Engineer: The target is an ESX-1 secretion-associated protein from Actinomycetota.

Target sequence: MLVHVEPDDLAAAGHRMSGDGPRLRALAQLISGCGVAGRRACPGAPALGQALAALGERGSAAISTLAVATDTLAAGLGDAGRRYGDVEDRLAVMGRRVIG

Starting minibinder sequence: MSEEEEEFKKSNLSEESRKQLKKNLEVLEFVKGKLEELAKIAKESGNEESYKETVYAINFTDEMIDIIKRAL

Predicted structure:
Amino acid sequence: MLVHVEPDDLAAAGHRMSGDGPRLRALAQLISGCGVAGRRACPGAPALGQALAALGERGSAAISTLAVATDTLAAGLGDAGRRYGDVEDRLAVMGRRVIG
Amino acid sequence: MSEEEEEFKKSNLSEESRKQLKKNLEVLEFVKGKLEELAKIAKESGNEESYKETVYAINFTDEMIDIIKRAL
């Protein structure tokens, strides 16, 4: 019984798992921001603005719950792969740059 | 179609408000697409709890998209 595992393959797998939590938190911030911005954009339609803010908060909370569950799984798999914020920096850059 | 939806469209959307809501719509469509990718992964992995949580988040995103589209 022989198992061949490349060190780079383990690091890549851990890197991808550890990246899911930060991605989900970035999405939660985007949806919450859309709710806040929507509320501010509709001063003449307060019901619409309040609905957007409330939905943004609830959507953000739902995604944040998912992020916590993902972090728990990643922590169990990625102890050796949990290094620096390289993934976090890329996600933050991607979020700003994709919005053109 | 409700009177409230017609009233939103009719009474209150400046061009600046419309421009901001269109930007929000683009961001929300991006978020929805990413959540759908995650839901597919969770379903294929047999992770029913993650799948259900992701769909729950998609539903809020969809409601925001729908409300904005009806207001525009």

All structures and binding outcomes here are computed predictions, with nothing measured in an assay.

In which direction does Asn47Phe+Met64Phe shift predicted affinity?

Analyst: Downward. The binder's loop residue Asn47 has no steady contact, while Met64, on its third helix, nestles among target Ile31, Cys34, Leu52, Leu55 and Gly56. The variant has no reliable pose, so neither phenylalanine's effect can be traced. The starting design remains the current lead.

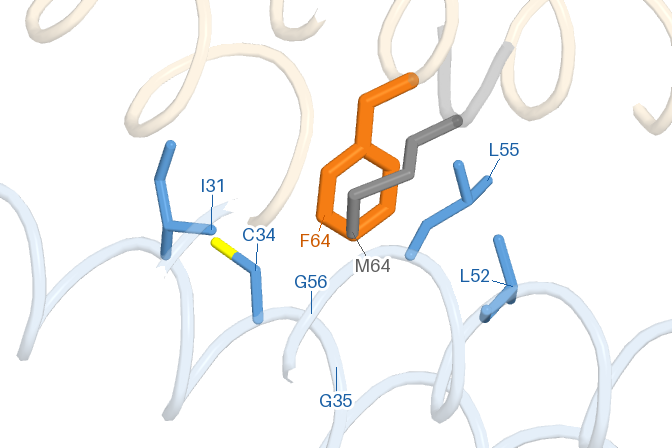
Met64Phe beside target Ile31, Cys34, Leu52 and Leu55, with the old side chain gray, the new one orange and target residues blue. In every panel, a dashed line is a polar contact in that particular model; the description keeps to bonds found in a majority of the models.

Engineer: Is Leu28Ala+Met64Phe predicted to bind more tightly than the current lead?

Analyst: No, far less tightly. Leu28, on the binder's second helix, rests against target Cys34. Alanine would shorten that reach while position 64 grows bulkier, but the placement is too uncertain to show which matters.

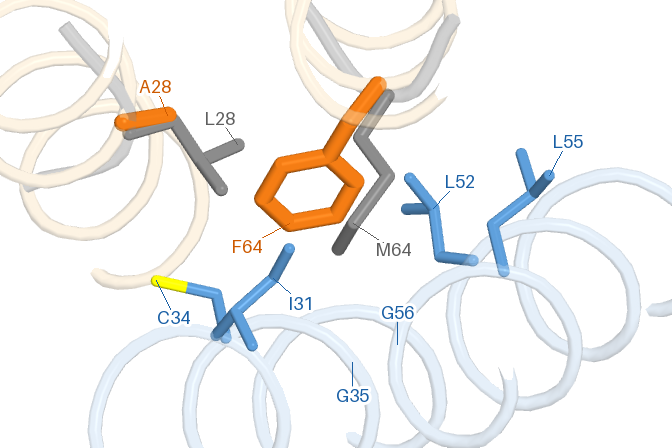
Leu28Ala+Met64Phe laid onto the earlier pose, near target Ile31, Cys34 and Leu55.

Engineer: Rate Ser45Gly+Met64Phe: helps, hurts or neutral?

Analyst: It hurts predicted binding badly, leaving no dependable pose. The binder's Ser45 has no steady target contact. Glycine could loosen the second helix there, though Met64Phe is common to every loss so far.

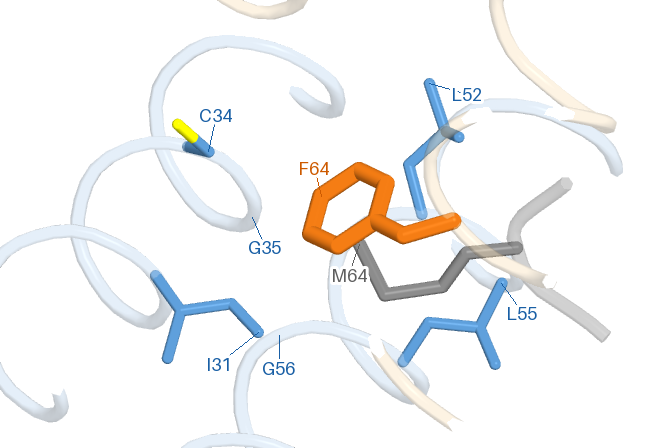
Met64Phe with target Ile31, Cys34, Leu52 and Leu55.

Engineer: Would you say Thr54Ile+Ala71Val outperforms the current lead?

Analyst: No, its predicted binding is far worse. On the binder's third helix, Thr54 grazes target Leu66 and Ala71 grazes target Leu48. Larger hydrophobic groups might seem suited to those leucines, but the complex becomes uncertain, and the contacts don't say why.

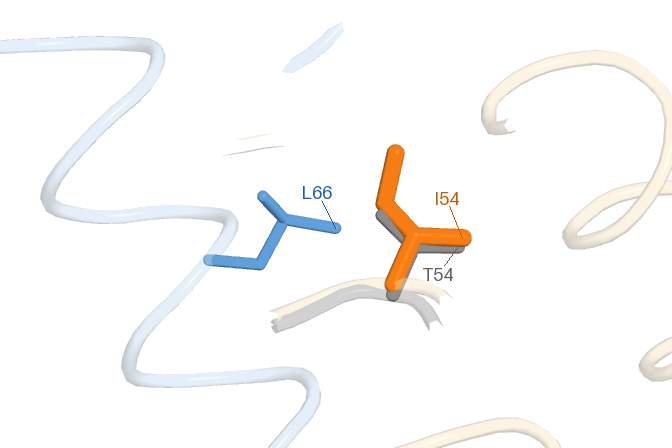
Thr54Ile beside target Leu66.

Engineer: Which way does Met64Phe alone move affinity?

Analyst: Sharply downward, in the prediction, with no trustworthy pose. This substitution is therefore enough to damage the starting design. Flexible methionine can adapt to the patch around target Ile31, Leu52 and Leu55, whereas a rigid ring may not fit as this binder sits.

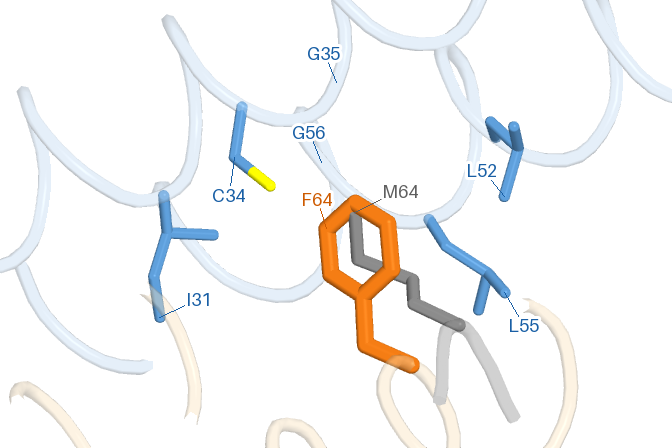
Met64Phe among target Ile31, Cys34, Gly35, Leu52, Leu55 and Gly56.

Engineer: Does Leu38Met+Ile68Met bind more tightly?

Analyst: No, it is modelled as far weaker. The binder's Leu38 meets target Leu24, and its Ile68 meets target Leu52. Methionine keeps both sites hydrophobic but gives up their branched shapes, which may matter. No pose is firm enough to check.

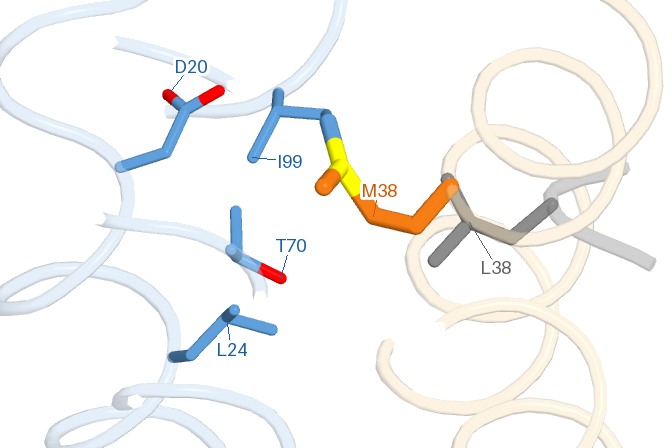
Leu38Met near target Asp20, Leu24 and Thr70.

Engineer: How do you rate Ser17Ala+Asn24Asp?

Analyst: It hurts predicted affinity greatly, and the binder's position becomes unclear. On its second helix, Ser17 hydrogen-bonds to the backbone of target Ala41, and Asn24 to that of target Cys34. Alanine lacks the hydroxyl, and aspartate puts a charge against a largely nonpolar surface. Either could be costly.

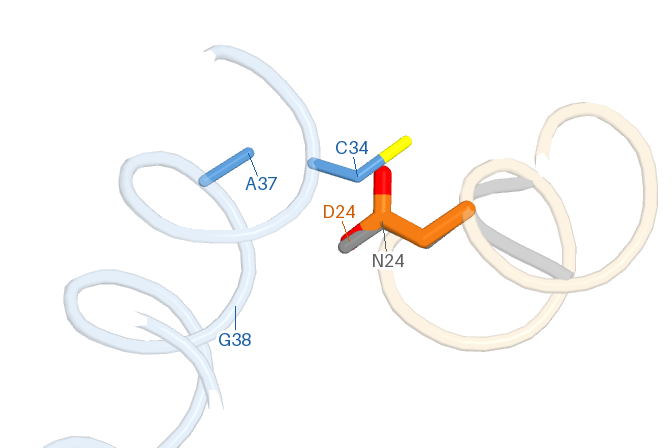
Asn24Asp laid onto the earlier pose, near target Cys34, Ala37 and Gly38.

Engineer: Is it fair to say Ser50Glu+Thr61His beats the current lead?

Analyst: No, it is predicted to fall far short. Ser50 and Thr61, on the binder's third helix, only brush target Leu66 and Ile31, respectively. Larger polar groups may sit poorly against those hydrophobic residues, but there is no settled pose to confirm it.

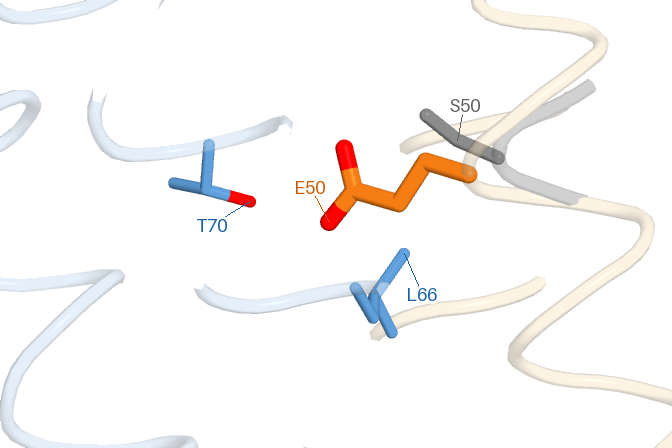
Ser50Glu laid onto the earlier pose, near target Leu66 and Thr70.

Engineer: Where does Ser17Pro+Leu35Phe send affinity?

Analyst: Steeply downward, by prediction, without a credible pose. Proline removes the binder's hydroxyl that bonds to target Ala41 and can distort a helix. The binder's Leu35 lies against target Leu27 and Ile63, where a ring might crowd. The two effects can't be separated.

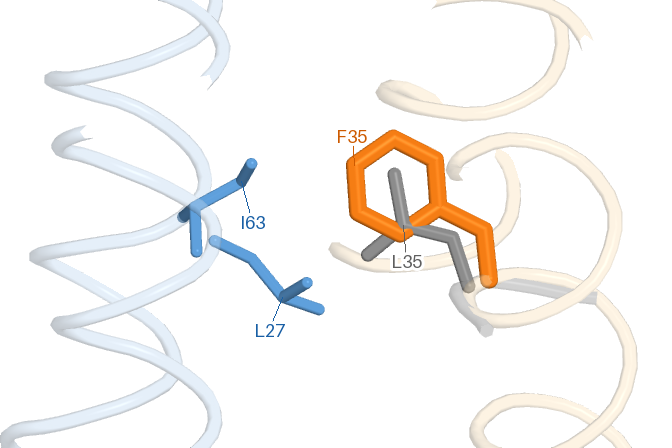
Leu35Phe laid onto the earlier pose, beside target Leu27 and Ile63.

Engineer: Does Asn24Ile+Asn47Phe bind more tightly than the current lead?

Analyst: Yes, more tightly in the prediction, and it becomes the current lead. The binder's Ile24 gives up the hydrogen bond but packs against target Cys34 and Ala37. Its Phe47 reaches target Leu73 and Leu77 from a previously idle loop position. Both add nonpolar contact, which plausibly explains the gain, though neither is isolated.

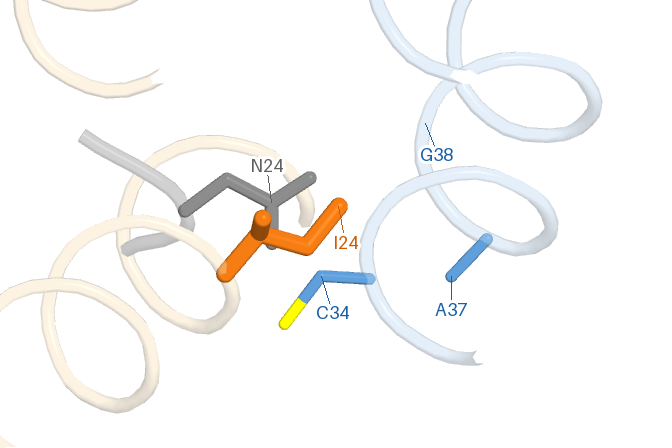
Asn24Ile beside target Cys34, Ala37 and Gly38.

Engineer: Does Ala57Met+Met64Leu help, hurt or make no difference?

Analyst: It hurts modelled binding severely, and no clear pose remains. The binder's Ala57 lies just within reach of target Ala62 and Ile63, perhaps with little room for methionine. Leucine at binder position 64 may also fill the patch between target Ile31 and Leu55 less well.

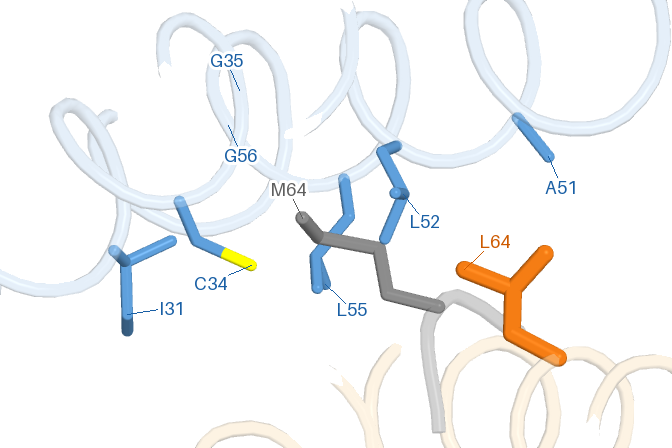
Met64Leu with target Ile31, Cys34, Leu52 and Leu55.

Engineer: Would Phe8Val+Phe60Ile outperform the current lead?

Analyst: Yes, it is predicted to, and both substitutions carry forward. On the binder's first helix, Val8 loses the contact phenylalanine made with target Leu48. On the third, Ile60 keeps target Arg58 and Gly59 and trades Ala62 for Leu55. The binder's Leu38 also picks up target Asp20. Shedding bulk may let the helices settle differently.

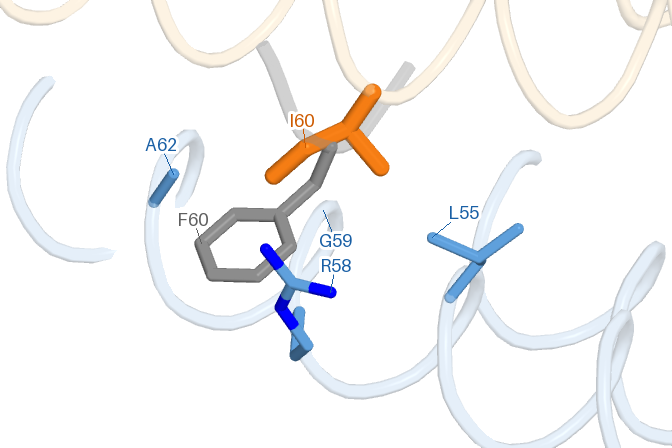
Phe60Ile near target Leu55, Arg58, Gly59 and Ala62.

Engineer: In which direction does Met64Phe shift affinity on this current lead?

Analyst: Upward, in the prediction, making this the current lead. The binder's Phe64 keeps methionine's partners and adds target Gly35. Binder Glu63 gains a salt bridge to target Arg58, binder Leu28 reaches target Ile31 and binder Ala71 meets target Leu48, while Ile60 leaves target Leu55.

The same substitution hurts the starting design, so context matters. Perhaps shrinking binder position 60, one helical turn away, makes room for the ring, but the other inherited substitutions could also be responsible.

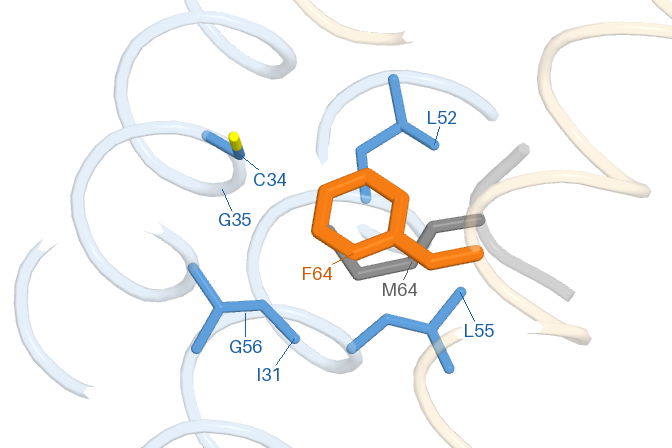
Met64Phe beside target Ile31, Cys34, Gly35, Leu52, Leu55 and Gly56.

Engineer: Is Glu4Leu+Glu53Lys a tighter binder?

Analyst: Yes, it is computed to be tighter and takes over as the current lead. The binder's Glu4 has no steady contact, whereas Leu4 covers target Ala47, Leu48 and Ala51. Nearby, binder Glu7 gains contact with target Ala45 and Ala47, hydrogen-bonding to the latter's backbone.

The binder's Glu53 only skims target Leu66 and Ala69, while Lys53 lies against Thr65 and Ala69, probably using its long hydrocarbon stem. Binder Ala71 loses target Leu48. Either substitution could supply the gain.

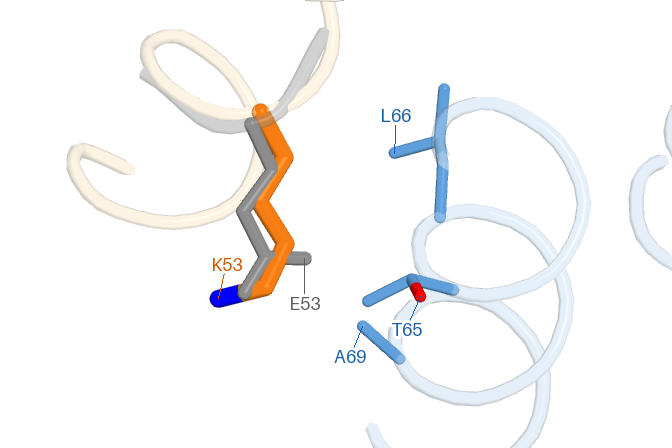
Glu53Lys beside target Thr65, Leu66 and Ala69.

Engineer: What is your rating of Leu13Met+Leu28Ser?

Analyst: It hurts predicted affinity heavily. In the binder's loop, Met13 loses leucine's faint contact with target Leu48. Small, polar Ser28 hardly reaches target Ile31 and Cys34, the likelier cause. Binder Phe47, Thr61 and Ile67 also lose target Leu77, Ile31 and Leu48, respectively, although binder Ile68 gains target Leu52.

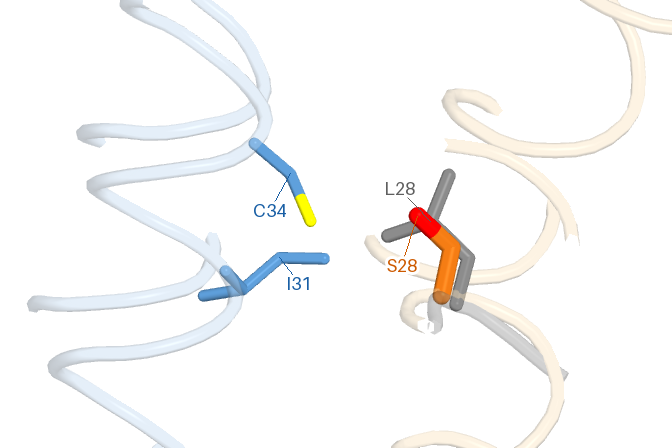
Leu28Ser beside target Ile31 and Cys34.

Engineer: Is it accurate that Ile41Asp+Tyr56Asp outperforms the current lead?

Analyst: No, predicted binding is on par, so the current lead stays. Binder position 41 has no steady target contact either way. Asp56 loses the contact tyrosine makes with target Ala62, which suggests that contact contributes little.

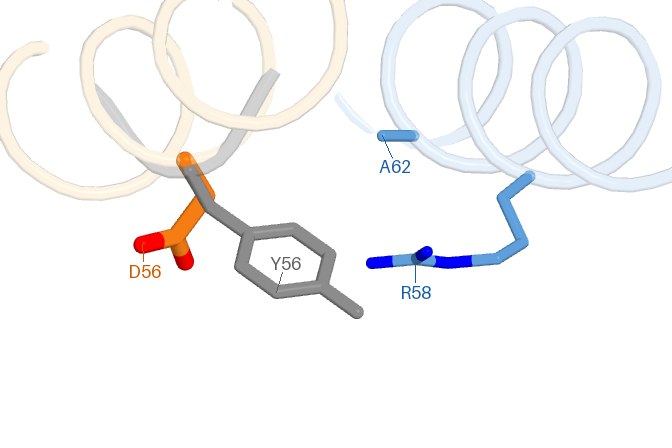
Tyr56Asp near target Arg58 and Ala62.

Engineer: Which way does Ile60Val move affinity?

Analyst: Neither way; predicted affinity is about the same, and isoleucine is kept. The binder's Val60 still touches target Arg58 and Gly59, so the extra carbon appears unnecessary.

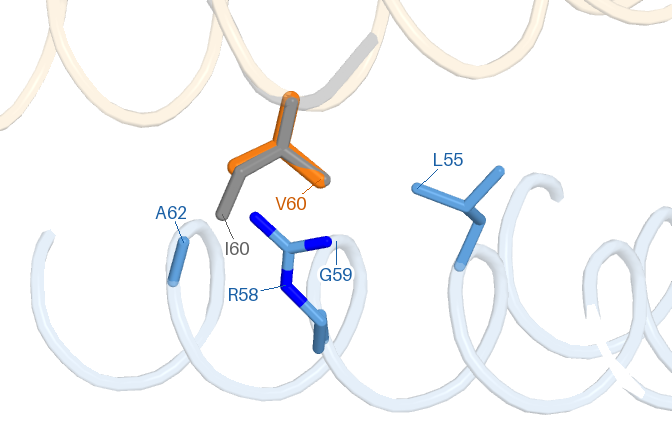
Ile60Val near target Leu55, Arg58, Gly59 and Ala62.

Engineer: Does Lys34Arg+Ile41Thr bind more tightly?

Analyst: No, about as tightly in the prediction. The binder's Arg34 leans on target Leu27 as lysine does, presumably through a similar nonpolar stem, and Thr41 stays off the interface. Binder Lys53 adds target Leu66 without evident benefit. Neither substitution is kept.

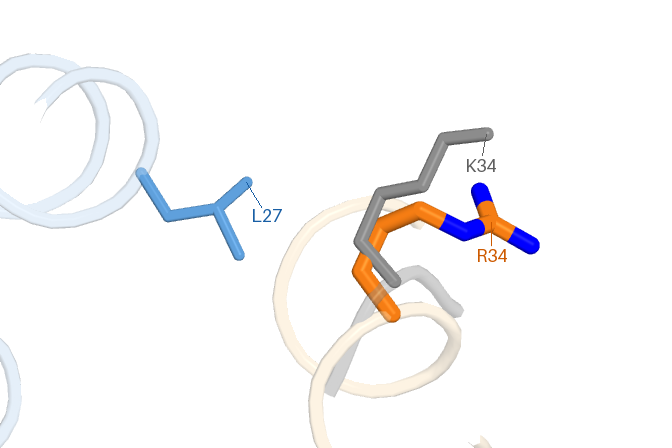
Lys34Arg beside target Leu27.

Engineer: Which design is best overall?

Analyst: The one carrying Glu4Leu+Phe8Val+Asn24Ile+Asn47Phe+Glu53Lys+Phe60Ile+Met64Phe. It has a confidently modelled interface and is predicted to bind far better than the starting design.

Its sequence is: MSELEEEVKKSNLSEESRKQLKKILEVLEFVKGKLEELAKIAKESGFEESYKKTVYAINITDEFIDIIKRAL

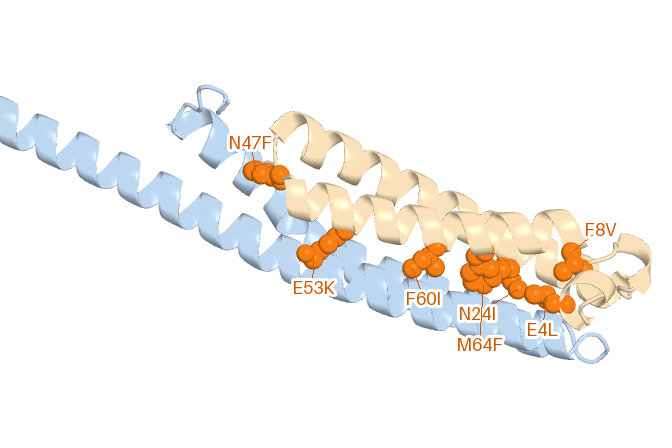
The whole final complex, with the target pale blue, the binder pale orange and side chains that differ from the start as orange spheres.

Engineer: What does this target want from a binder?

Analyst: The predictions favor broad hydrophobic coverage of its helices. At the center, binder Phe64 fills the patch around target Ile31, Cys34, Leu52 and Leu55, though the ring helps only after other substitutions are in place. Aliphatic residues at binder positions 24, 27, 28, 31, 35 and 38 line the target from Leu24 to Ala37, along with Ile63 and Leu66.

Toward the edges, the favored design has Leu4 by target Ala47, Leu48 and Ala51, Phe47 by target Met17, Leu73 and Leu77, and long-stemmed Lys53 by target Thr65 and Ala69. Each arrives in a pair, so individual credit is uncertain. Polar links come from binder Ser17 and Glu7 to the target backbone, and from binder Glu63 to target Arg58.

Isoleucine or valine serves at binder position 60, lysine or arginine at 34, and positions 41 and 56 tolerate aspartate. With the caution that these also come from paired substitutions, the predictions argue against shrinking Leu28, replacing Ser17, putting a charge at 24, or enlarging the binder's close-set residues at 35, 54, 57 and 61.